# A minibinder against bacterial phosphoheptose isomerase: design review

The target was a bacterial phosphoheptose isomerase, of which the sequence shown may be a single domain.

Target sequence: MRIAFDVDGVISEAPEFFATLTQALCAAGHQVYIITDHDAYYRTQRETELRQWGIAYDKLVIAGQKEGVCHRHGIHFALDDAALEYFPNSRIIQLGLVELDGSAEPSTETPVPS

Starting minibinder, 89 residues: GKVDIKKVEGFKDDLIDKDDEVELYVDEDKITLIHTFKVILKSDPKKALEFTGIKTFPKSKDPKKDIKKILKIMKEFNEIRKIAKKANQ

Predicted starting complex, target first:
């Protein structure tokens, strides 16, 4: 499959996790695209940032109309924190960051390093 | 209306975890599949990334064709889910 990732609100929220995920997707034979709507003046900065985070990707695309890029490149899933807004006619993965504090009490004592 | 995904012919339990949320809506003209799973962050175990796969497509004249499409989308999303769960271990 070919899977598209946004940077802001997605990779930037958990760079270590997305580094491992994108590397695992590529190792499994999938293709990873990075699609961002940032200004083209920042392309080198974005490439440097992605490499510093260890993100595996096949292509970086800077586009104002992300869905058109996804259709042109045959993207299977578009992963974005605003996926419904940017990709109304695509298979999407809406990404959220949620708090898990549902009052589940962890172990009452965490050992203090001594 | 809302349909129980577990009653769909060809559904297999390994397509979802017990903590996943799956909603299938079969309306007059369209089908909507929503599948949500969470990945707890190692760096901050009080937080999770929530992945919500959403696909809406027009209903066909053949319910068996629609069922095959539902299951195909679930299998494709399940591939991502399994890899994402492993990536967090």
């Amino acid at each position: 499959m070919r899977i598209a990732f946004d940077v802001d609100g997605v990779i930037s929220e958990a760079p270590e996790f997305f580094a491992t995920l994108t590397q695992a997707l590529c190792a499994a034979g999938h293709q990873v695209y990075i699609i961002t709507d940032h200004d083209a003046y920042y392309r080198t900065q974005r490439e440097t940032e992605l490499r510093q985070w260890g993100i595996a990707y096949d292509k970086l695309v800077i586009a104002g109309q992300k869905e058109g890029v996804c259709h042109r490149h045959g993207i299977h899933f578009a992963l974005d924190d605003a996926a419904l807004e940017y990709f109304p006619n695509s298979r999407i993965i809406q990404l959220g960051l949620v708090e898990l504090d549902g009052s589940a009490e962890p172990s009452t004592e965490t050992p203090v390093p001594s | 209306g809302k349909v129980d995904i577990k009653k769909v012919e060809g559904f297999k339990d390994d397509l979802i975890d017990k903590d996943d949320e799956v909603e299938l809506y079969v309306d007059e003209d369209k089908i909507t599949l929503i599948h949500t799973f969470k990945v707890i962050l190692k760096s901050d175990p009080k937080k999770a990334l929530e992945f919500t796969g959403i696909k809406t497509f027009p209903k066909s004249k053949d319910p068996k064709k629609d069922i095959k499409k539902i299951l195909k989308i679930m299998k494709e999303f399940n591939e991502i889910r399994k890899i994402a769960k492993k990536a967090n271990q």

The site consisted of an exposed strand edge and the hydrophobic surface beside it. The binder's third strand and the loop before it paired with that edge through backbone hydrogen bonds to target I92, Q94, G96, V98 and L100. Side chains from the binder's strands and helix covered target F17, L21, F77, L79, I93 and L95, while the positively charged target R91 lay at the rim.

All structures and outcomes here came from prediction, not from measurement. Each mutant was built on and compared with the baseline, meaning the best design at that point. Mutations are always in the binder, and target residues are labelled as such.

## The hydrophobic core and its rim

The first mutant was L41V/F77T/A87F. Binder L41, in a loop, had touched target A14. On the helix, binder F77 had met target F77 and I93, and binder A87 had met target T20 and L21. The predicted affinity of this mutant trailed far behind that of the starting design, which remained the baseline. The smaller V41 and T77 only grazed the target, F87 kept target T20 but not L21, and binder I80 lost target I93. Poorer hydrophobic packing was the likely cause, though no single mutation could be blamed.

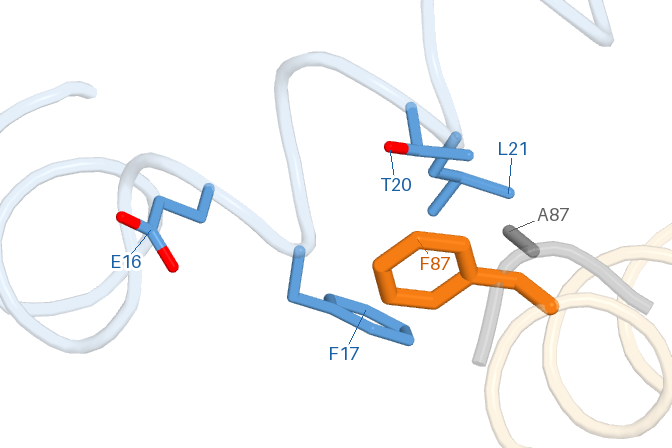
Binder A87F near target E16, F17, T20 and L21, with the old side chain in gray, the new one in orange and target residues in blue. These views use one predicted model apiece and draw its polar contacts as dashes; the text goes by what most predictions agree on, which may be fewer bonds.

F51Y/E76Q/F77W changed binder F77 along with two other positions. Binder F51, on the third strand, had sat among target F17, L79, I93 and L95, and helix residue E76 had touched target M1 and F77 and formed a salt bridge with target R91. With these mutations made, the binder was predicted to bind worse, and they were dropped. Y51 now met target F77 and L79, W77 lost target I93, and the salt bridge disappeared, as did the backbone bonds to target Q94 and G96. The larger rings may have pushed the paired strands apart.

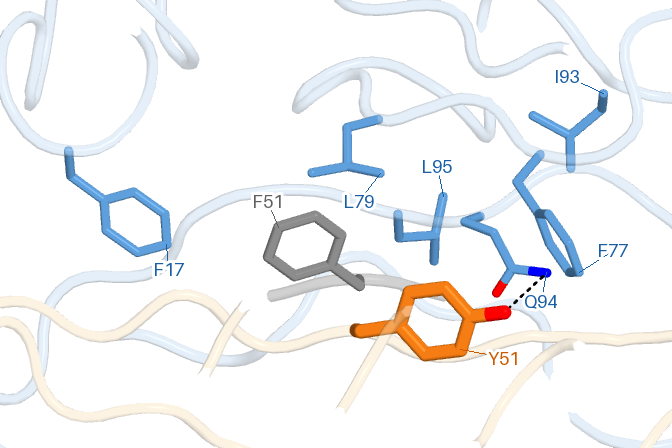
Binder F51Y among target F17, F77, L79, I93, Q94 and L95.

K55Y replaced a third-strand lysine that had lain against target R91, positive charge beside positive charge. With K55Y, predicted binding improved, and this mutant became the baseline. The tyrosine stayed against target R91 and also reached target F77, which binder F77 ceased to touch. Relief of charge repulsion was a plausible reason, and an aromatic ring also makes a good partner for the flat end of an arginine.

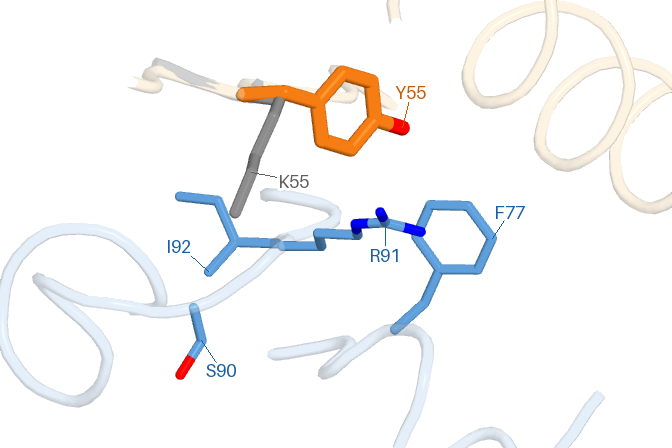
Binder K55Y beside target F77, S90, R91 and I92.

I83W enlarged a helix residue that had rested on target A24 and L25. Where it was made, the computed affinity was roughly preserved, and the baseline stood. The tryptophan added target A28, but binder L49 lost target L95 and binder I80 lost target M1. The position apparently had room for a large ring, with the local gain perhaps offset elsewhere.

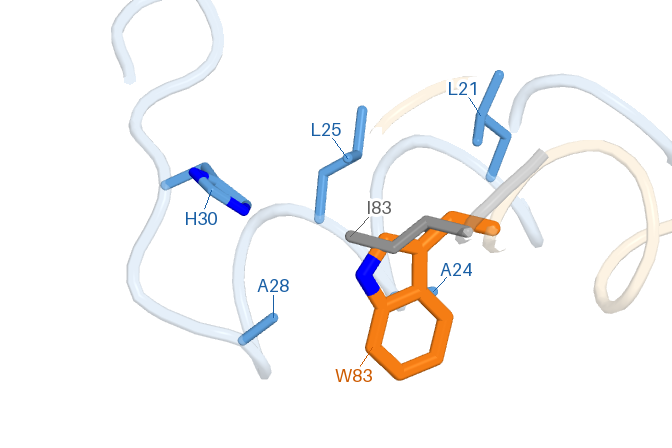
Binder I83W near target L21, A24, L25, A28 and H30.

In E50A/F51Y/F77Y, both core phenylalanines gained a hydroxyl and a strand glutamate was shortened. Binder E50 had lain over target G96 and V98, F51 had filled its hydrophobic pocket, and binder F77 had touched target I93. With these swapped in, the design ended up a far weaker binder in the prediction and was set aside. A50 kept its backbone bond but lost its packing, while Y51 retained the pocket contacts and Y77 added target F77. The contacts hardly explained so large a drop; burying hydroxyls among nonpolar residues may have contributed.

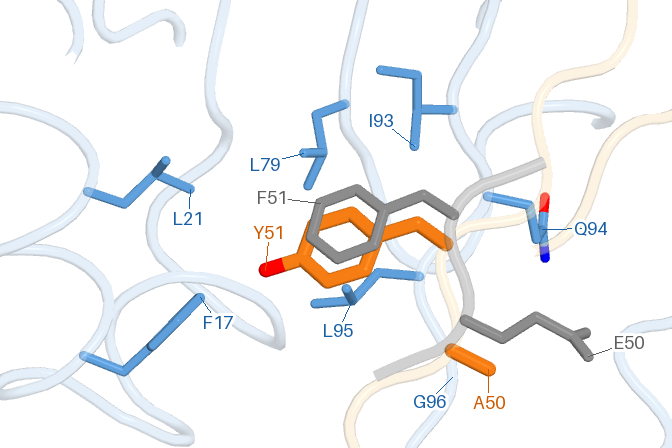
Binder F51Y and E50A with target F17, L21, L79, I93, L95 and G96.

F51N changed only the ring that sat among target F17, L79, I93 and L95. In this mutant the modelled interaction was weakened, so phenylalanine stayed. Asparagine made only glancing contact with the pocket, binder E50 lost its packing against target G96, and binder A87 lost target L21. A short polar side chain probably left this hydrophobic space underfilled.

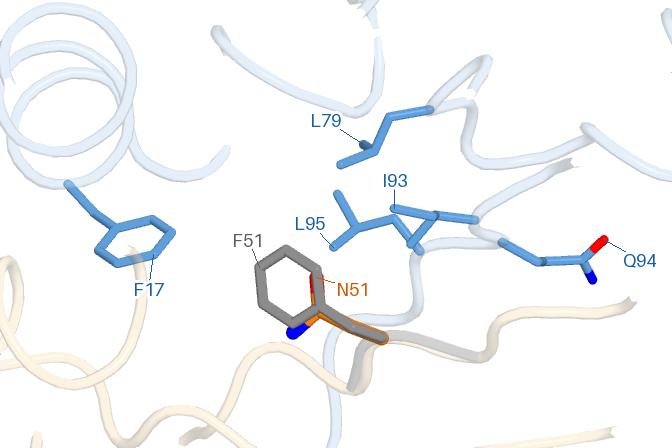
Binder F51N among target F17, L79, I93, Q94 and L95.

## The paired strand and the neighbouring helix

I54Y altered a strand residue that had touched target L84 and I92 and made a backbone bond to the latter. The predicted affinity conferred by I54Y about equalled that of the baseline, which was kept. Tyrosine preserved those interactions and also reached target Q94. The position seemed to accept a larger, mostly nonpolar side chain without profiting from it.

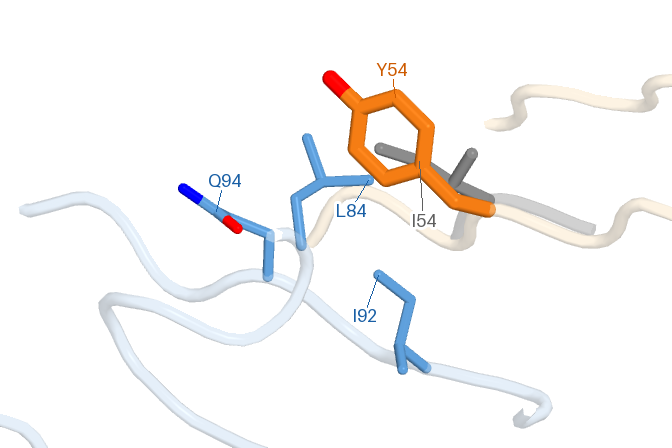
Binder I54Y beside target L84, I92 and Q94.

T52I/G53F/I54K rewrote a continuous stretch of that strand. Binder T52 had made the backbone bond to target Q94, G53 had only brushed target I92 and I93, and I54 had covered target L84 and I92. With these changes the binder was expected to bind far worse, and none was kept. The mutant could not be placed reliably on the target, so its contacts were unknown. Crowding at position 53 or a charge at position 54 could have disturbed the pairing, but T52I could not be excluded.

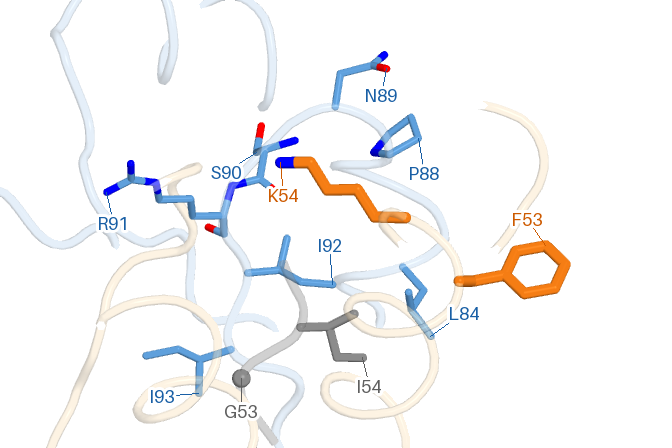
Binder I54K and G53F, with the mutant laid onto the earlier design's pose, near target L84, R91, I92 and I93.

On the helix, A84L enlarged an alanine that had been only just within reach of target F17 and L21. Here the predicted affinity slipped, and alanine was retained. Leucine made fuller contact with both target residues, so the contacts alone did not explain the loss. A small residue may have been needed for the helix to settle comfortably against the target.

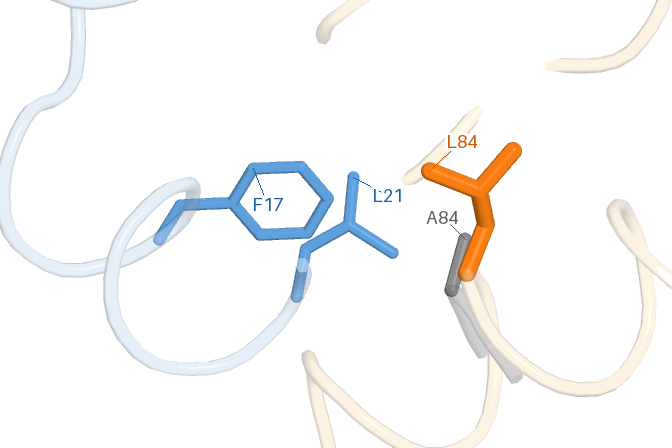
Binder A84L beside target F17 and L21.

I54E put an acid in place of the isoleucine lying on target L84 and I92. Where this mutation was made, the computed affinity fell, and the baseline was unchanged. Glutamate still touched target L84 but lost both the packing and the backbone bond with target I92. Since tyrosine had been tolerated, the likely problem was a charge on a nonpolar patch, loosening this end of the strand pair.

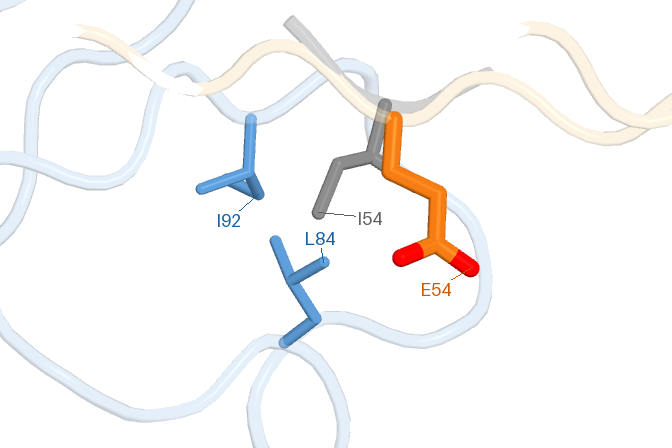
Binder I54E beside target L84 and I92.

Y55F removed the hydroxyl from the ring that lay against target F77 and R91. With phenylalanine swapped in, the design was predicted to bind much like the baseline, and tyrosine was kept. F55 held both contacts and added target I93, while some packing lapsed at binder E50, I54 and A87. The hydroxyl appeared dispensable, suggesting that an uncharged ring was enough here.

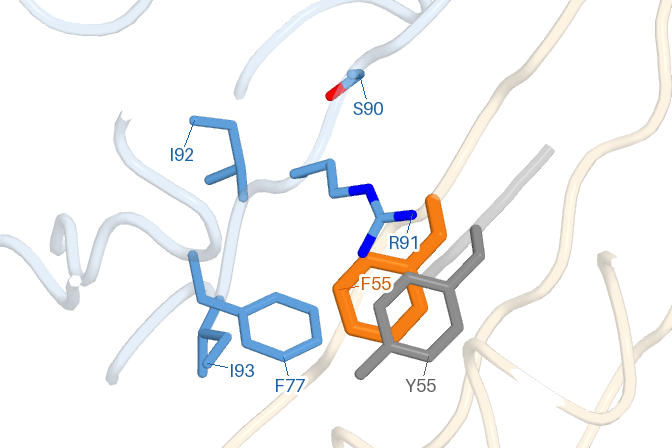
Binder Y55F near target F77, S90, R91, I92 and I93.

L49N replaced a third-strand leucine that had nestled against target F17, F18 and L95. In the L49N mutant the predicted interaction was weakened, and leucine stayed. The binder adopted a different pose, in which N49 merely skimmed target E13. The leucine had probably helped to fix the binder's position by anchoring it on the aromatic patch.

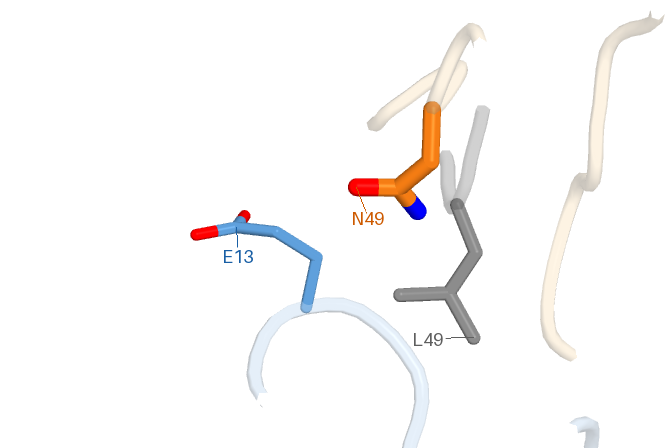
Binder L49N near target E13, with the old binder laid onto the new pose.

## The binder's second and third strands

K38Q/E50L/G53A spanned both strands. Binder K38, on the second, had made no lasting contact with the target. On the third, E50 had lain over target G96 and V98, and G53 had brushed target I92 and I93. With these mutations, predicted binding improved, and all three joined K55Y in the baseline.

L50 kept the glutamate's contacts and backbone bond, A53 still touched only lightly, and Q38 remained uninvolved. Leucine plausibly suited the nonpolar surface at target G96 and V98 better than an acid had, and alanine may have stiffened the strand, but no mutant separated these effects. The gain came even though binder Y55 lost target F77 and binder E76 lost its salt bridge to target R91.

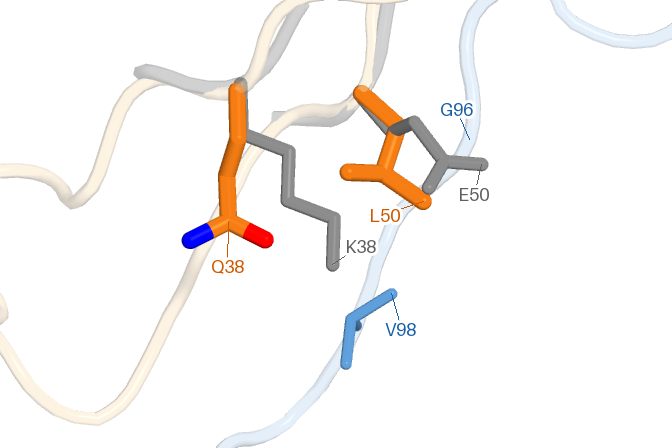
Binder E50L and K38Q, with target G96 and V98.

T36K changed a second-strand residue that had no persistent contact with the target. The computed affinity conferred by T36K trailed that of the baseline, so threonine remained. Lysine did not engage the target either, and the contacts offered no explanation: binder Y55 actually regained target F77, and the salt bridge to target R91 returned. Losing a strand-favoring threonine or adding a charge may have acted indirectly through the binder's own sheet.

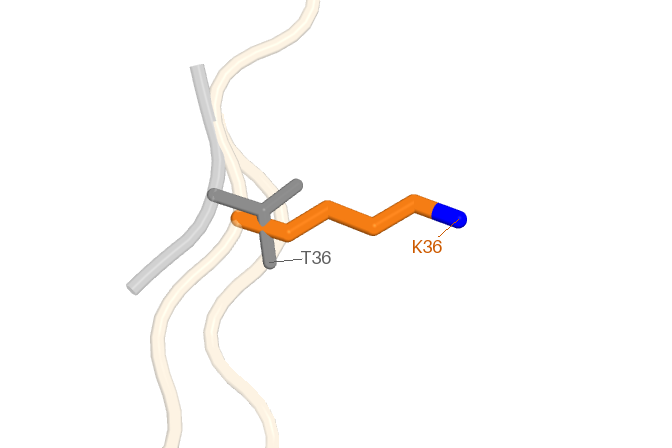
Binder T36K, with no target residue close enough to be drawn.

T52I/I54K/A87V combined two strand mutations with one on the helix. Binder T52 had been bonded to the backbone of target Q94, I54 had covered target L84 and I92, and A87 had met target T20 and L21. The binder was predicted to bind far worse with these changes, and they were discarded. No dependable pose emerged. The same had happened with T52I/G53F/I54K, which cast suspicion on the shared pair. A penalty for charge at position 54 would also agree with I54E, although neither T52I nor I54K was tested alone.

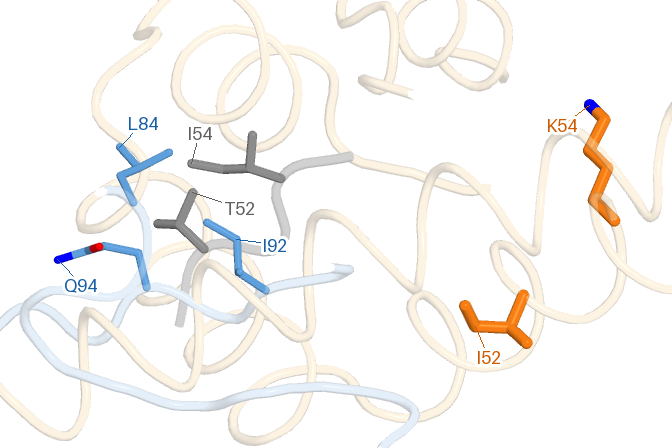
Binder I54K and T52I, with the mutant laid onto the earlier design's pose, near target L84, I92 and Q94.

## The helix face

E76Q/A84K/N88T ran along the helix. In the baseline, binder E76 had touched target M1, H76 and F77, with a hydrogen bond to the histidine. A84 had grazed target F17 and L21, and N88 had rested on target F17. Where these mutations were made, the predicted affinity dropped sharply, and the baseline stood. Q76 hydrogen-bonded to target R91 instead, K84 pressed against target F17, and T88 scarcely reached it. Binder E79 also lost its hydrogen bond to target H30, though some packing was gained elsewhere. A long, charged residue at position 84 was a reasonable suspect given A84L, but its share was unknown.

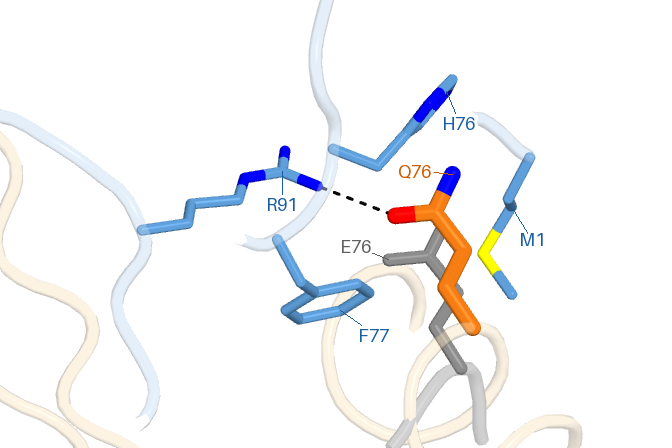
Binder E76Q near target M1, H76, F77 and R91.

L41I/F77M/N88Y altered binder L41 and N88, both then in contact with target F17, and binder F77, which had touched target I93. In this mutant the modelled interaction was greatly weakened, and it was not carried forward. I41 and M77 lost those partners and only skimmed target L97 and F77 respectively, while Y88 stayed on target F17. Gains elsewhere, including the salt bridge to target R91, did not compensate. As in the first mutant, looser packing at binder positions 41 and 77 was a possible cause that could not be isolated.

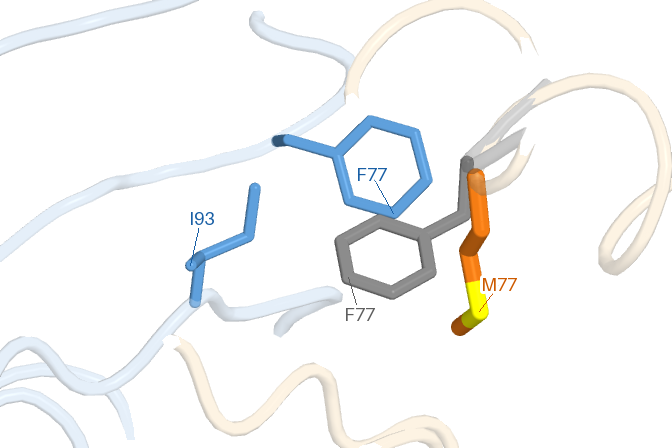
Binder F77M beside target F77 and I93.

## What this target wants from a binder

The best design overall was K38Q/E50L/G53A/K55Y. It was predicted to bind far better than the starting design, and its interface was modelled with confidence.

Final sequence: GKVDIKKVEGFKDDLIDKDDEVELYVDEDKITLIHTFQVILKSDPKKALLFTAIYTFPKSKDPKKDIKKILKIMKEFNEIRKIAKKANQ

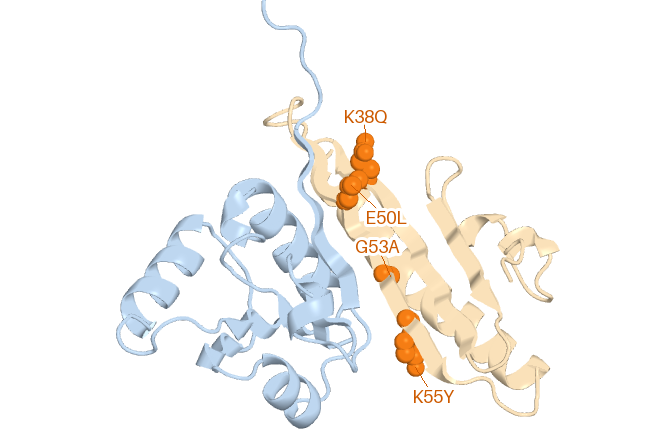
The whole final complex, with the target in pale blue, the binder in pale orange and the side chains that differ from the start as orange spheres.

The predictions favored a binder strand paired along target I92 to L100 and supported by nonpolar side chains. The clearest anchors were binder L49, on target F17 and F18, and binder F51, among target F17, L79, I93 and L95. Binder position 54 did best with isoleucine or tyrosine over target L84 and I92, and position 55 with an uncharged aromatic ring beside target R91. Leucine at binder position 50 was favored in combination with Q38 and A53.

On the binder's helix, the predictions favored a small residue at position 84 and accepted either isoleucine or tryptophan at 83. Binder I80 covered target M1, I3 and F77 but was never varied. Every mutant that changed binder L41, T52, E76, F77, A87 or N88 fared worse, always with other mutations present, so these are sensible defaults whose individual importance remains uncertain.

The predictions disfavored short polar residues at binder positions 49 and 51, charge at 54, a positive charge beside target R91, bulk at 84, and lysine at 36 despite its lack of target contact. Tyrosine at 51 appeared only in mutants predicted to be weaker. Added contacts or a restored salt bridge were not enough to improve predicted binding, which was best when the strand pairing stayed intact and the side chains matched the largely nonpolar surface beneath them.